The target is a VOC family protein from Chloroflexota.

Target sequence: MTIENRNAQTIGVSMEGLTLRVADVERSLAFYKMIPGVEEIVHRPGEFALLSVGKGLVGLLKYGATHVEFGTSDVDGLYQHLQEVGFPVEGAPSQKPWGEYTFTVHDPDGHVLEFDDSHGV

Starting minibinder: DEEDEEDEEKYIEYIDAFNGLIMKFVRLVRKGNLSSIIKALKALAKLKKLIDDLEEILEEEEDDDDDDD

Co-folded model of the target and the binder:
């Protein structure tokens, strides 16, 4: 039994959401709401909407970039593991002024991936 | 022009954080167990800090506009 294998196998990562950059929030909102089971959770006109689709959440964002959000209970452990396996990490995890603890990478196609602390907030 | 770009980048960063914290809160509430609800309340605390920071920024901008004589 190795400590590294145990830590890697206990680090859970889940997809927590997808935010799509859109040209027109209200137009996109009307489009997605035609799908059965889609519910509007938040709507800030011209800027952002948050939808639920079953257990999934989808954001619609005017200003910013399309990105995928992943949650983990062990941000530092995940980052360290990714470094050890040769994953191309970018910046180390850091705490934002409002208290979030995250790191961000770009996938090979330039898509933004955010990893955040789903437990410690 | 550089200050304008930095202000736009800061605004975008705060809006991203606000949207992300809202999404995190919704996700945690929907899980429904006690530990997730406690974490949802912590996300609300971070939203409060973010709102306070944003309000302070907006007050500084209003003061600058008022001094434009």
């Amino acid at each position: 039994m190795t400590i590294e294998n145990r830590n890697a196998q206990t680090i859970g990562v889940s997809m927590e959401g997808l935010t799509l950059r859109v040209a027109d929030v209200e137009r996109s909102l009307a489009f997605y709401k035609m799908i059965p089971g889609v519910e509007e959770i938040v709507h800030r006109p011209g800027e952002f909407a948050l939808l639920s689709v079953g257990k999934g959440l989808v954001g619609l964002l005017k200003y910013g970039a399309t990105h995928v959000e992943f949650g983990t209970s062990d941000v530092d452990g995940l980052y360290q593991h990714l470094q050890e396996v040769g994953f191309p990490v970018e910046g180390a995890p850091s705490q934002k002024p409002w208290g979030e603890y995250t790191f961000t990478v770009h996938d090979p196609d330039g898509h933004v991936l955010e990893f955040d602390d789903s437990h410690g907030v | 022009d550089e200050e304008d770009e930095e202000d736009e980048e800061k605004y975008i960063e705060y809006i991203d954080a606000f949207n992300g914290l809202i999404m995190k809160f919704v996700r945690l509430v929907r899980k429904g167990n006690l530990s997730s609800i406690i974490k949802a309340l912590k996300a609300l605390a971070k939203l409060k800090k973010l709102i306070d920071d944003l309000e302070e920024i907006l007050e500084e901008e209003e003061d600058d506009d008022d001094d434009d004589d």

All structures and binding outcomes here are computed predictions, and none has been measured in an experiment.

The first variant puts R27H in the binder's first helix and S35K and A43F in its second. The starting design has no reliable placement on the target, so the old residues have no contacts to describe. With these mutations, the complex is predicted to form far more readily. H27 rests against the target's E16, F43 lies on its W98, G99 and E100, and K35 finds no lasting partner. The new rings plausibly give each helix a foothold, though their contributions can't be separated. This becomes the baseline, the best design so far.

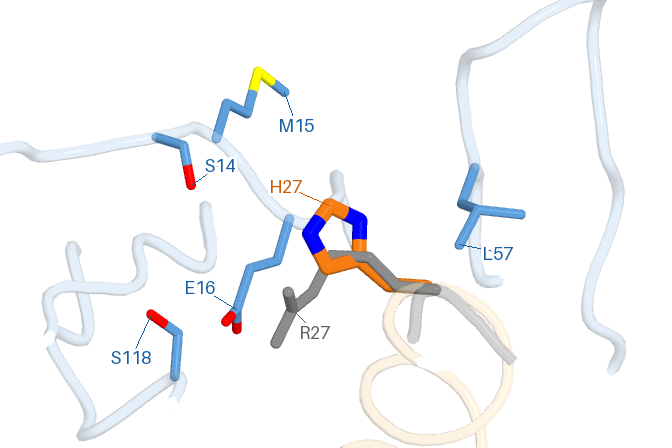
R27H near the target's M15, E16 and L57, with the old side chain gray, the new one orange and target residues blue. Only one of the repeated predictions is pictured each time, with dashes for its possible hydrogen bonds; the text goes by what most predictions agree on, which may be fewer bonds.

Next come N19S, L28Y and N33D. N19 sits against the target's F48 and L61, while L28 and the loop residue N33 only graze its S118 and H119, respectively. My read on the prediction: probably a gain in affinity. S19 keeps F48, D33 makes no regular contact, and Y28 lies against the target's E16 and hydrogen bonds to it, which may be the useful addition. Elsewhere, the binder's Y11 and I12 reach the target's E47 and Y63, although F43 leaves W98 and G99. All three mutations carry forward.

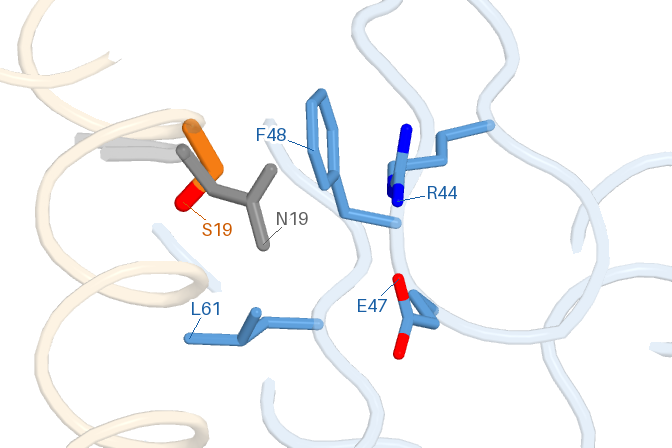
N19S beside the target's F48 and L61.

F18L, Y28F and L50M alter residues that touch the target's R44 and F48, its E16, and its W98, respectively. Next to the baseline, this variant is predicted to bind far worse, and the model can't place it reliably. Y28F removes the hydroxyl that bonds to E16. That can't be assumed to explain everything, since an earlier design docked with leucine there.

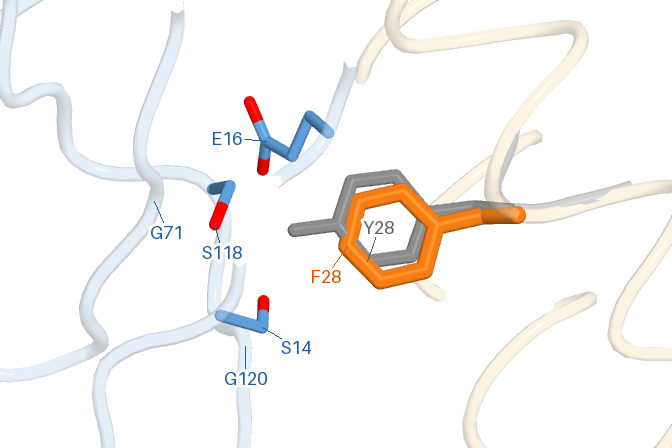
Y28F near the target's E16 and S118.

Another variant combines D16G, F43A and K46S. D16 leans on the target's L61 and F43 on its S118. K46 lies along the target's G99, E100 and G120, hydrogen bonding to both glycine backbones. In this mutant, predicted binding is greatly diminished. G16 hardly reaches L61, A43 has no stable contact, and S46 bonds to the backbone of the target's W98 instead. Shortening all three side chains probably gives up too much contact surface.

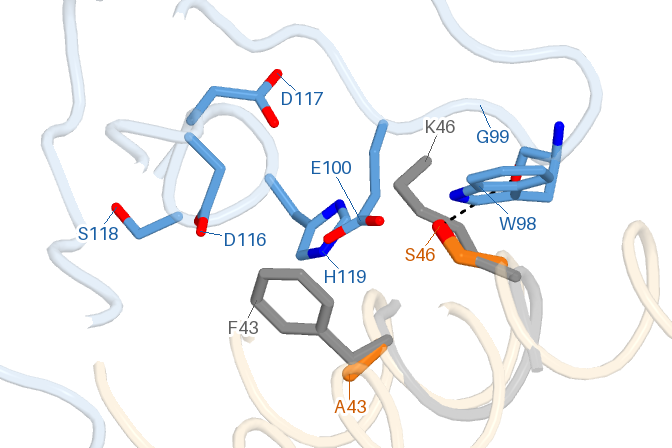
K46S and F43A near the target's W98, G99, E100 and S118.

Y11W and K49V replace a tyrosine that touches and hydrogen bonds to the target's E47, and a lysine resting on its W98. On evaluation, this binder is expected to bind more weakly than the baseline. Both new residues keep their neighbors, but the hydrogen bond to E47 disappears. That may contribute, as may the change at position 49.

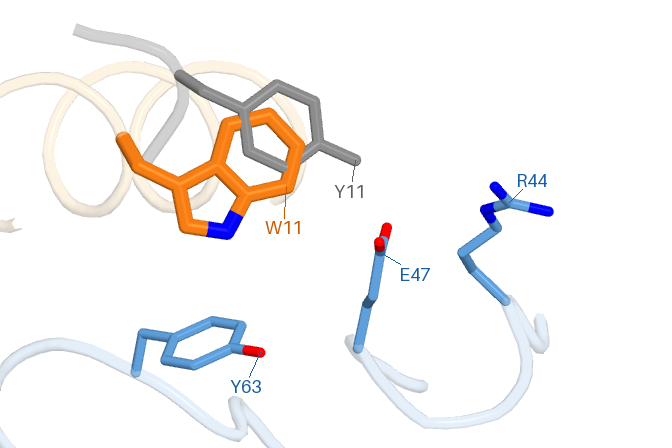
Y11W beside the target's R44, E47 and Y63.

E13M and K24R come next. E13 touches the target's W98, while K24 lies against its E16 and D116 and forms salt bridges with its E69, E100 and D116. The model suggests that the pair hinders recognition of the target. Yet M13 keeps W98, and R24 adds salt bridges to the target's E16 and E114. Meanwhile, the binder's I15 loses the target's F48, and its F18 loses R44. Perhaps the bulkier arginine nudges the helix out of place, though M13 could also be responsible.

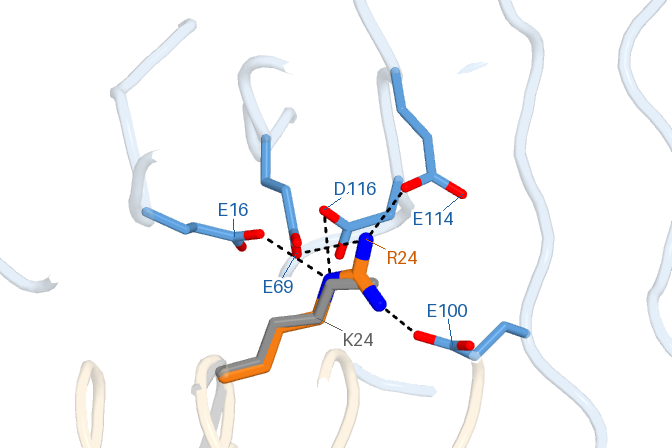
K24R among the target's E16, E69, E100, E114 and D116.

G20N, L21Y and R30S all fall in the first helix. G20 skims the target's E69, L21 meets its W98 and E100, and R30 hydrogen bonds to the backbone of its G54. With these mutations, the modelled complex forms far less readily, and no dependable pose emerges. Serine is likely too short to reach G54, and tyrosine may crowd the space by W98.

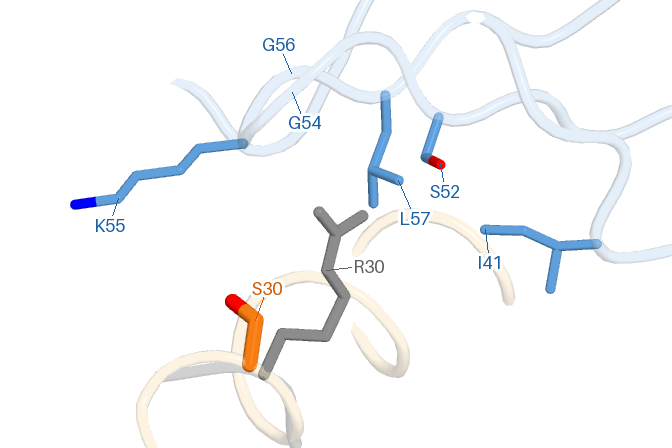
R30S, overlaid on the baseline's pose, near the target's S52, G54 and L57.

The next variant carries Y14D, M23E and K24F. Y14 rests on the target's W98, M23 nestles among its G17, L50, L57 and E69, and K24 pairs with its acidic cluster. From the prediction, I read a probable large loss in affinity. The binder has no settled position. The chemistry looks mismatched throughout: aspartate replaces a ring against tryptophan, glutamate brings charge to a largely greasy patch, and phenylalanine can't form salt bridges.

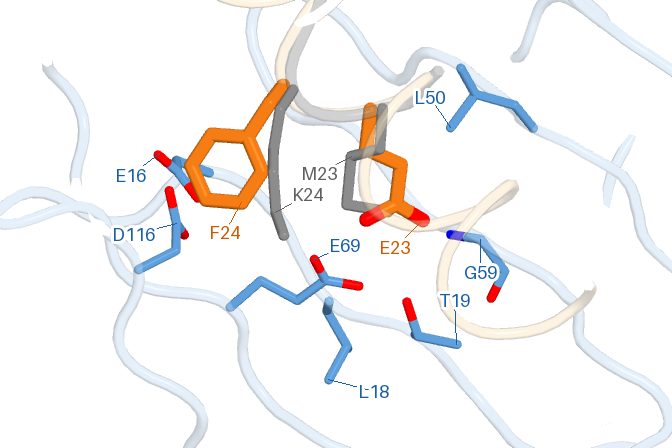
K24F and M23E, overlaid on the baseline's pose, near the target's L50, E69 and D116.

E13R, I22L and M23V change the residue touching the target's W98, the one against its V42 and F48, and the methionine by its L50 and L57. Compared with the baseline, the variant binds far worse in the model. L22 keeps the same partners, but R13 only brushes W98, and V23 makes just glancing contacts. The binder's Y11 and I15 also lose packing against the target's E47. A short, branched valine probably can't fill the space that methionine reaches.

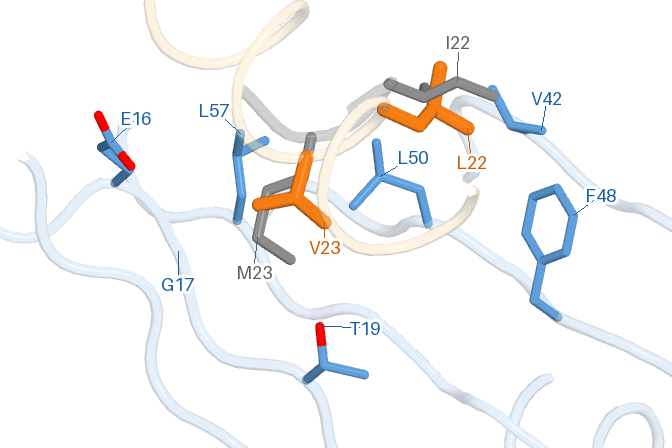
M23V and I22L near the target's V42, F48, L50 and L57.

E13I, L21R and K49Y each replace a residue that touches the target's W98, with L21 also meeting its E100. Predicted binding of this mutant is sharply diminished, leaving no trustworthy pose. Arginine might seem a good partner for E100, but reshaping so much of the surface around W98 may spoil the fit.

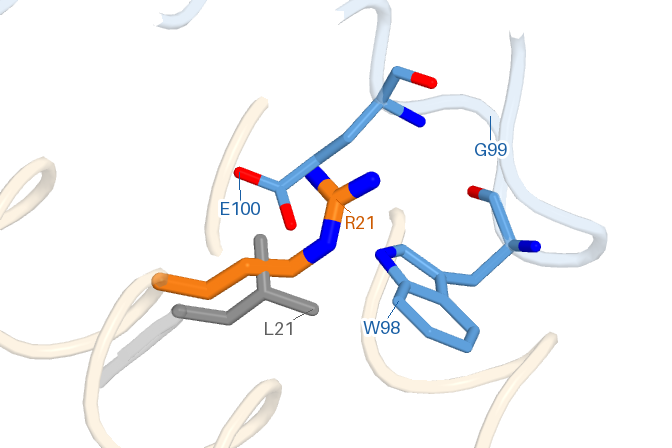
L21R, overlaid on the baseline's pose, beside the target's W98, G99 and E100.

E13R returns with V26L and Y28L. E13 borders the target's W98, V26 fits against its I41, L50 and L57, and Y28 bonds to its E16. This binder is computed to bind much more weakly than the baseline, with its placement unresolved. L28 can't make the hydrogen bond, and the larger L26 may overfill its patch, but neither is tested alone.

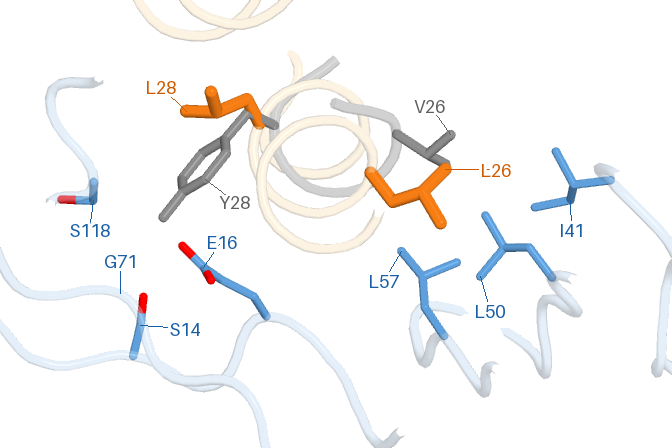
V26L and Y28L, overlaid on the baseline's pose, near the target's E16, I41, L50 and L57.

Now consider F18N, S19D and L50F. F18 and S19 both touch the target's F48, F18 also meets its R44, and the binder's L50 lies on its W98. The model suggests that these mutations severely hinder recognition, and it finds no convincing pose. Possible causes include a negative charge beside F48, the loss of a ring at position 18, and extra bulk against W98.

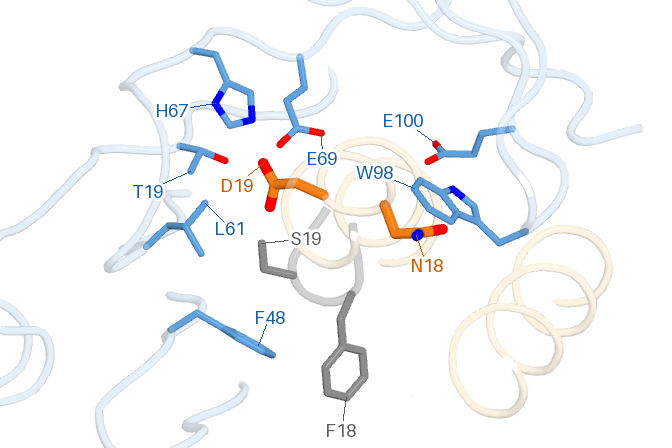
F18N and S19D, overlaid on the baseline's pose, near the target's F48, L61 and E69.

I15L, A17P and S19K form the next set. I15 spans the target's R44, E47, F48 and Y63, A17 touches its W98, and S19 touches its F48. With these changes, the complex is expected to form much less readily. No reliable arrangement appears. Proline is a natural suspect because it breaks a helix's backbone hydrogen bonding, and lysine may be too long for position 19.

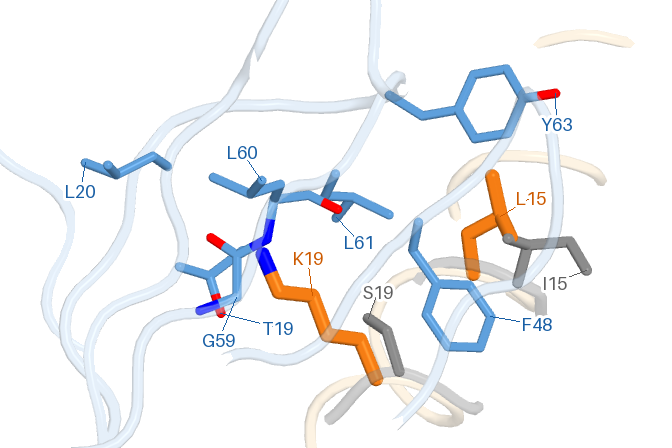
I15L and S19K, overlaid on the baseline's pose, near the target's F48, L61 and Y63.

S19N, M23Q and K46S alter the serine by the target's F48, the methionine by its L50 and L57, and the lysine bonded to its G99 and G120 backbones. My read of the model: probably a steep drop in affinity. The binder's position is uncertain. An earlier design docked with N19, so suspicion falls more on polar Q23 facing the leucines and on the shortened S46.

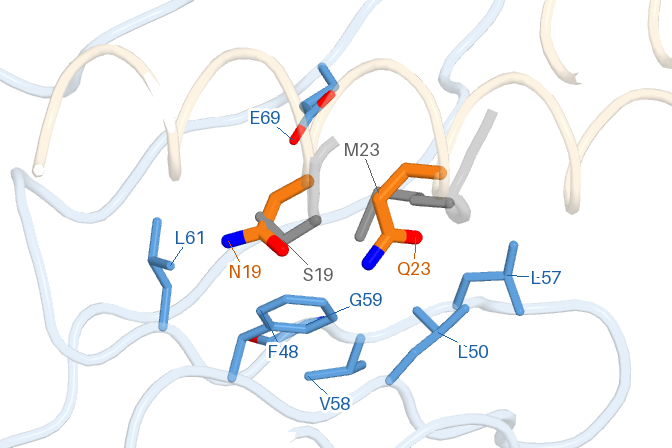
M23Q and S19N, overlaid on the baseline's pose, near the target's F48, L50, L57 and E69.

I12E, S36N and E60V follow. I12 touches the target's Y63, while S36 and E60, both in the second helix, have no persistent contact. Next to the baseline, this variant is predicted to bind better. E12 still touches Y63, and neither N36 nor V60 gains a steady partner, so the contacts don't explain the result. The variant becomes the new baseline.

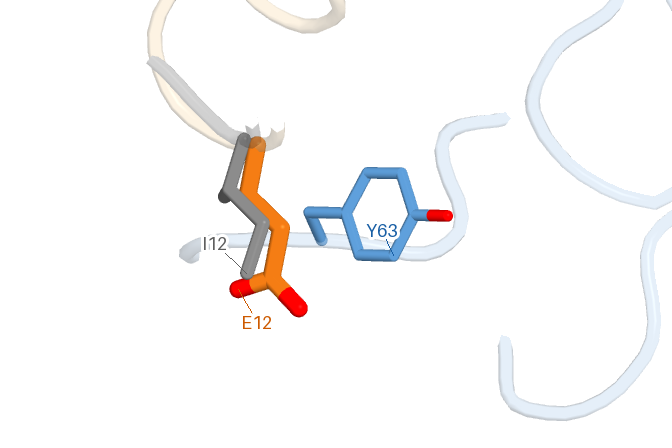
I12E beside the target's Y63.

Y11W appears again, this time with L21N. Y11 now hydrogen bonds to the target's R44 and E47, and L21 lies against its W98 and E100. The mutant's modelled binding is diminished. W11 bonds to E47 but not R44, while N21 trades its packing for a hydrogen bond to E100. Both W11 variants fall short, although one keeps the E47 bond, so that bond isn't the whole story. Losing leucine's nonpolar contact with W98 may matter here.

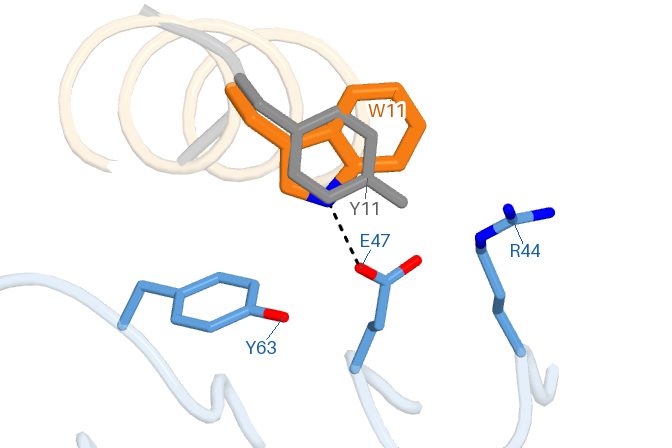
Y11W near the target's R44 and E47.

F18R and G20I replace the ring against the target's R44 and F48, and the glycine that skims its E69. Evaluated in the model, this binder binds more strongly than the baseline, and its pose shifts. I20 fits against the target's L61, H67 and E69. R18 forms a salt bridge with the target's E47, despite sitting near the like-charged R44. The binder's D16 gains hydrogen bonds to the target's Y63 and G64 backbones, while Y11 loses its contacts. Isoleucine plausibly fills space that glycine left empty, but the credit belongs to the pair. Both mutations join the baseline.

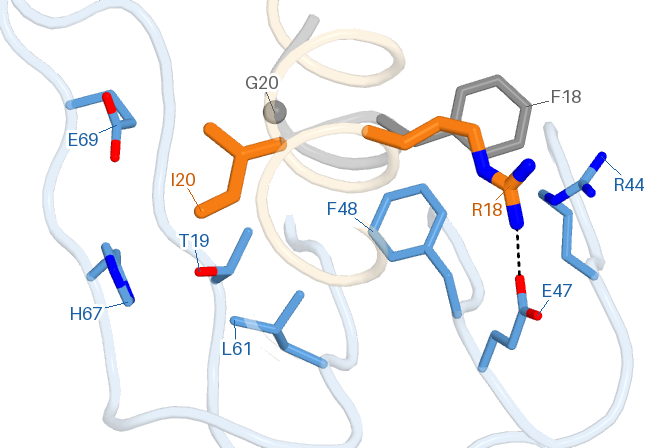
G20I and F18R near the target's R44, E47, L61, H67 and E69.

N36T, F43Y and L47W all sit in the second helix. In the shifted pose, N36 hydrogen bonds to the backbone of the target's S118, F43 covers its W98, G99 and E100, and L47 touches its W98. The model suggests that the trio strongly hinders recognition, and it gives no secure pose. The added hydroxyl and the large indole may crowd W98, and threonine may not reach S118.

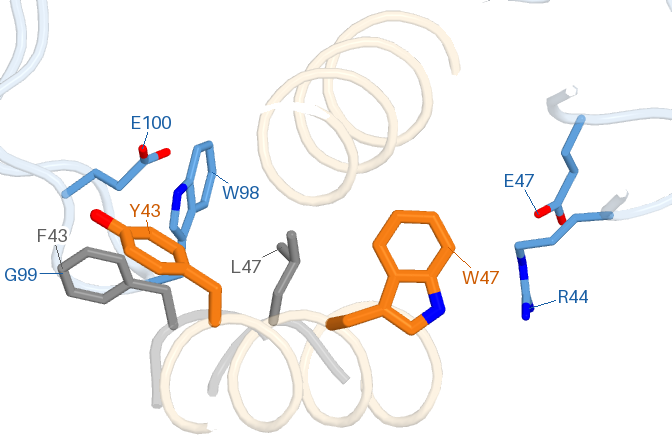
F43Y and L47W, overlaid on the baseline's pose, near the target's W98, G99 and E100.

R18M, K24I and L47F replace the arginine paired with the target's E47, the lysine bridging its E69, E100, E114 and D116, and the leucine on its W98. With these mutations, the complex is predicted to form far less readily, and the binder can't be placed with confidence. Neither M18 nor I24 can make salt bridges. As with K24F, leaving the acidic cluster without a positive partner is a likely cost.

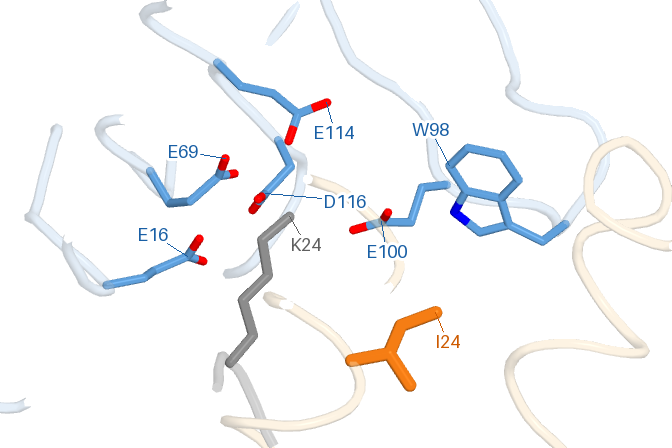
K24I, overlaid on the baseline's pose, among the target's E69, E100, E114 and D116.

The best design overall is the F18R and G20I variant, which also carries I12E, N19S, R27H, L28Y, N33D, S35K, S36N, A43F and E60V. It is predicted to bind far better than the start, with a confidently modelled interface.

Final minibinder: DEEDEEDEEKYEEYIDARSILIMKFVHYVRKGDLKNIIKALKFLAKLKKLIDDLEEILEVEEDDDDDDD

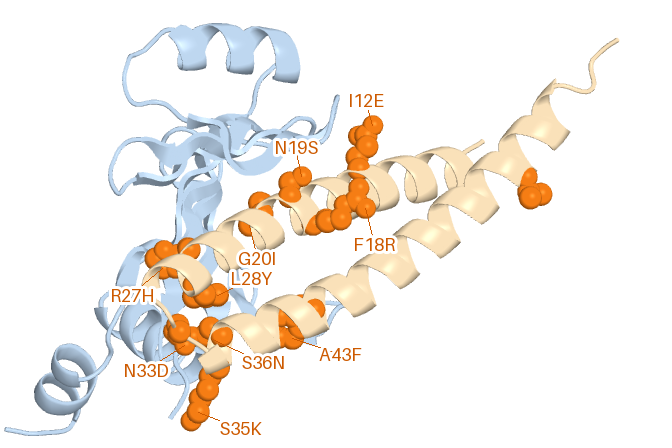
The final complex, with the target pale blue, the binder pale orange and side chains that differ from the start as orange spheres.

The predictions favor a first helix that lays nonpolar side chains across the target's strands. The binder's I20 meets L61 and H67, I22 meets V42 and F48, M23 reaches T19 and L50, and V26 covers L50 and L57. A small serine suits position 19, beside the target's F48. The binder's Y14, A17, F43, K46, L47 and L50 gather around the target's W98, with L21 nearby on E100.

The favored polar contacts are specific. Lysine at binder position 24 serves the target's E69, E100, E114 and D116, and arginine at 18 pairs with its E47. The binder's H27 and Y28 hydrogen bond to the target's E16, while D16, R30, N36 and K39 bond to its backbone.

Because mutations always came in groups, the cautions are inferences. The predictions lean against shortening M23 or making it polar, removing the charge at 24, placing charge at 19, putting proline in the first helix, and either trimming or enlarging the side chains around the target's W98. Extra salt bridges alone don't ensure a better predicted fit, as the K24R variant shows.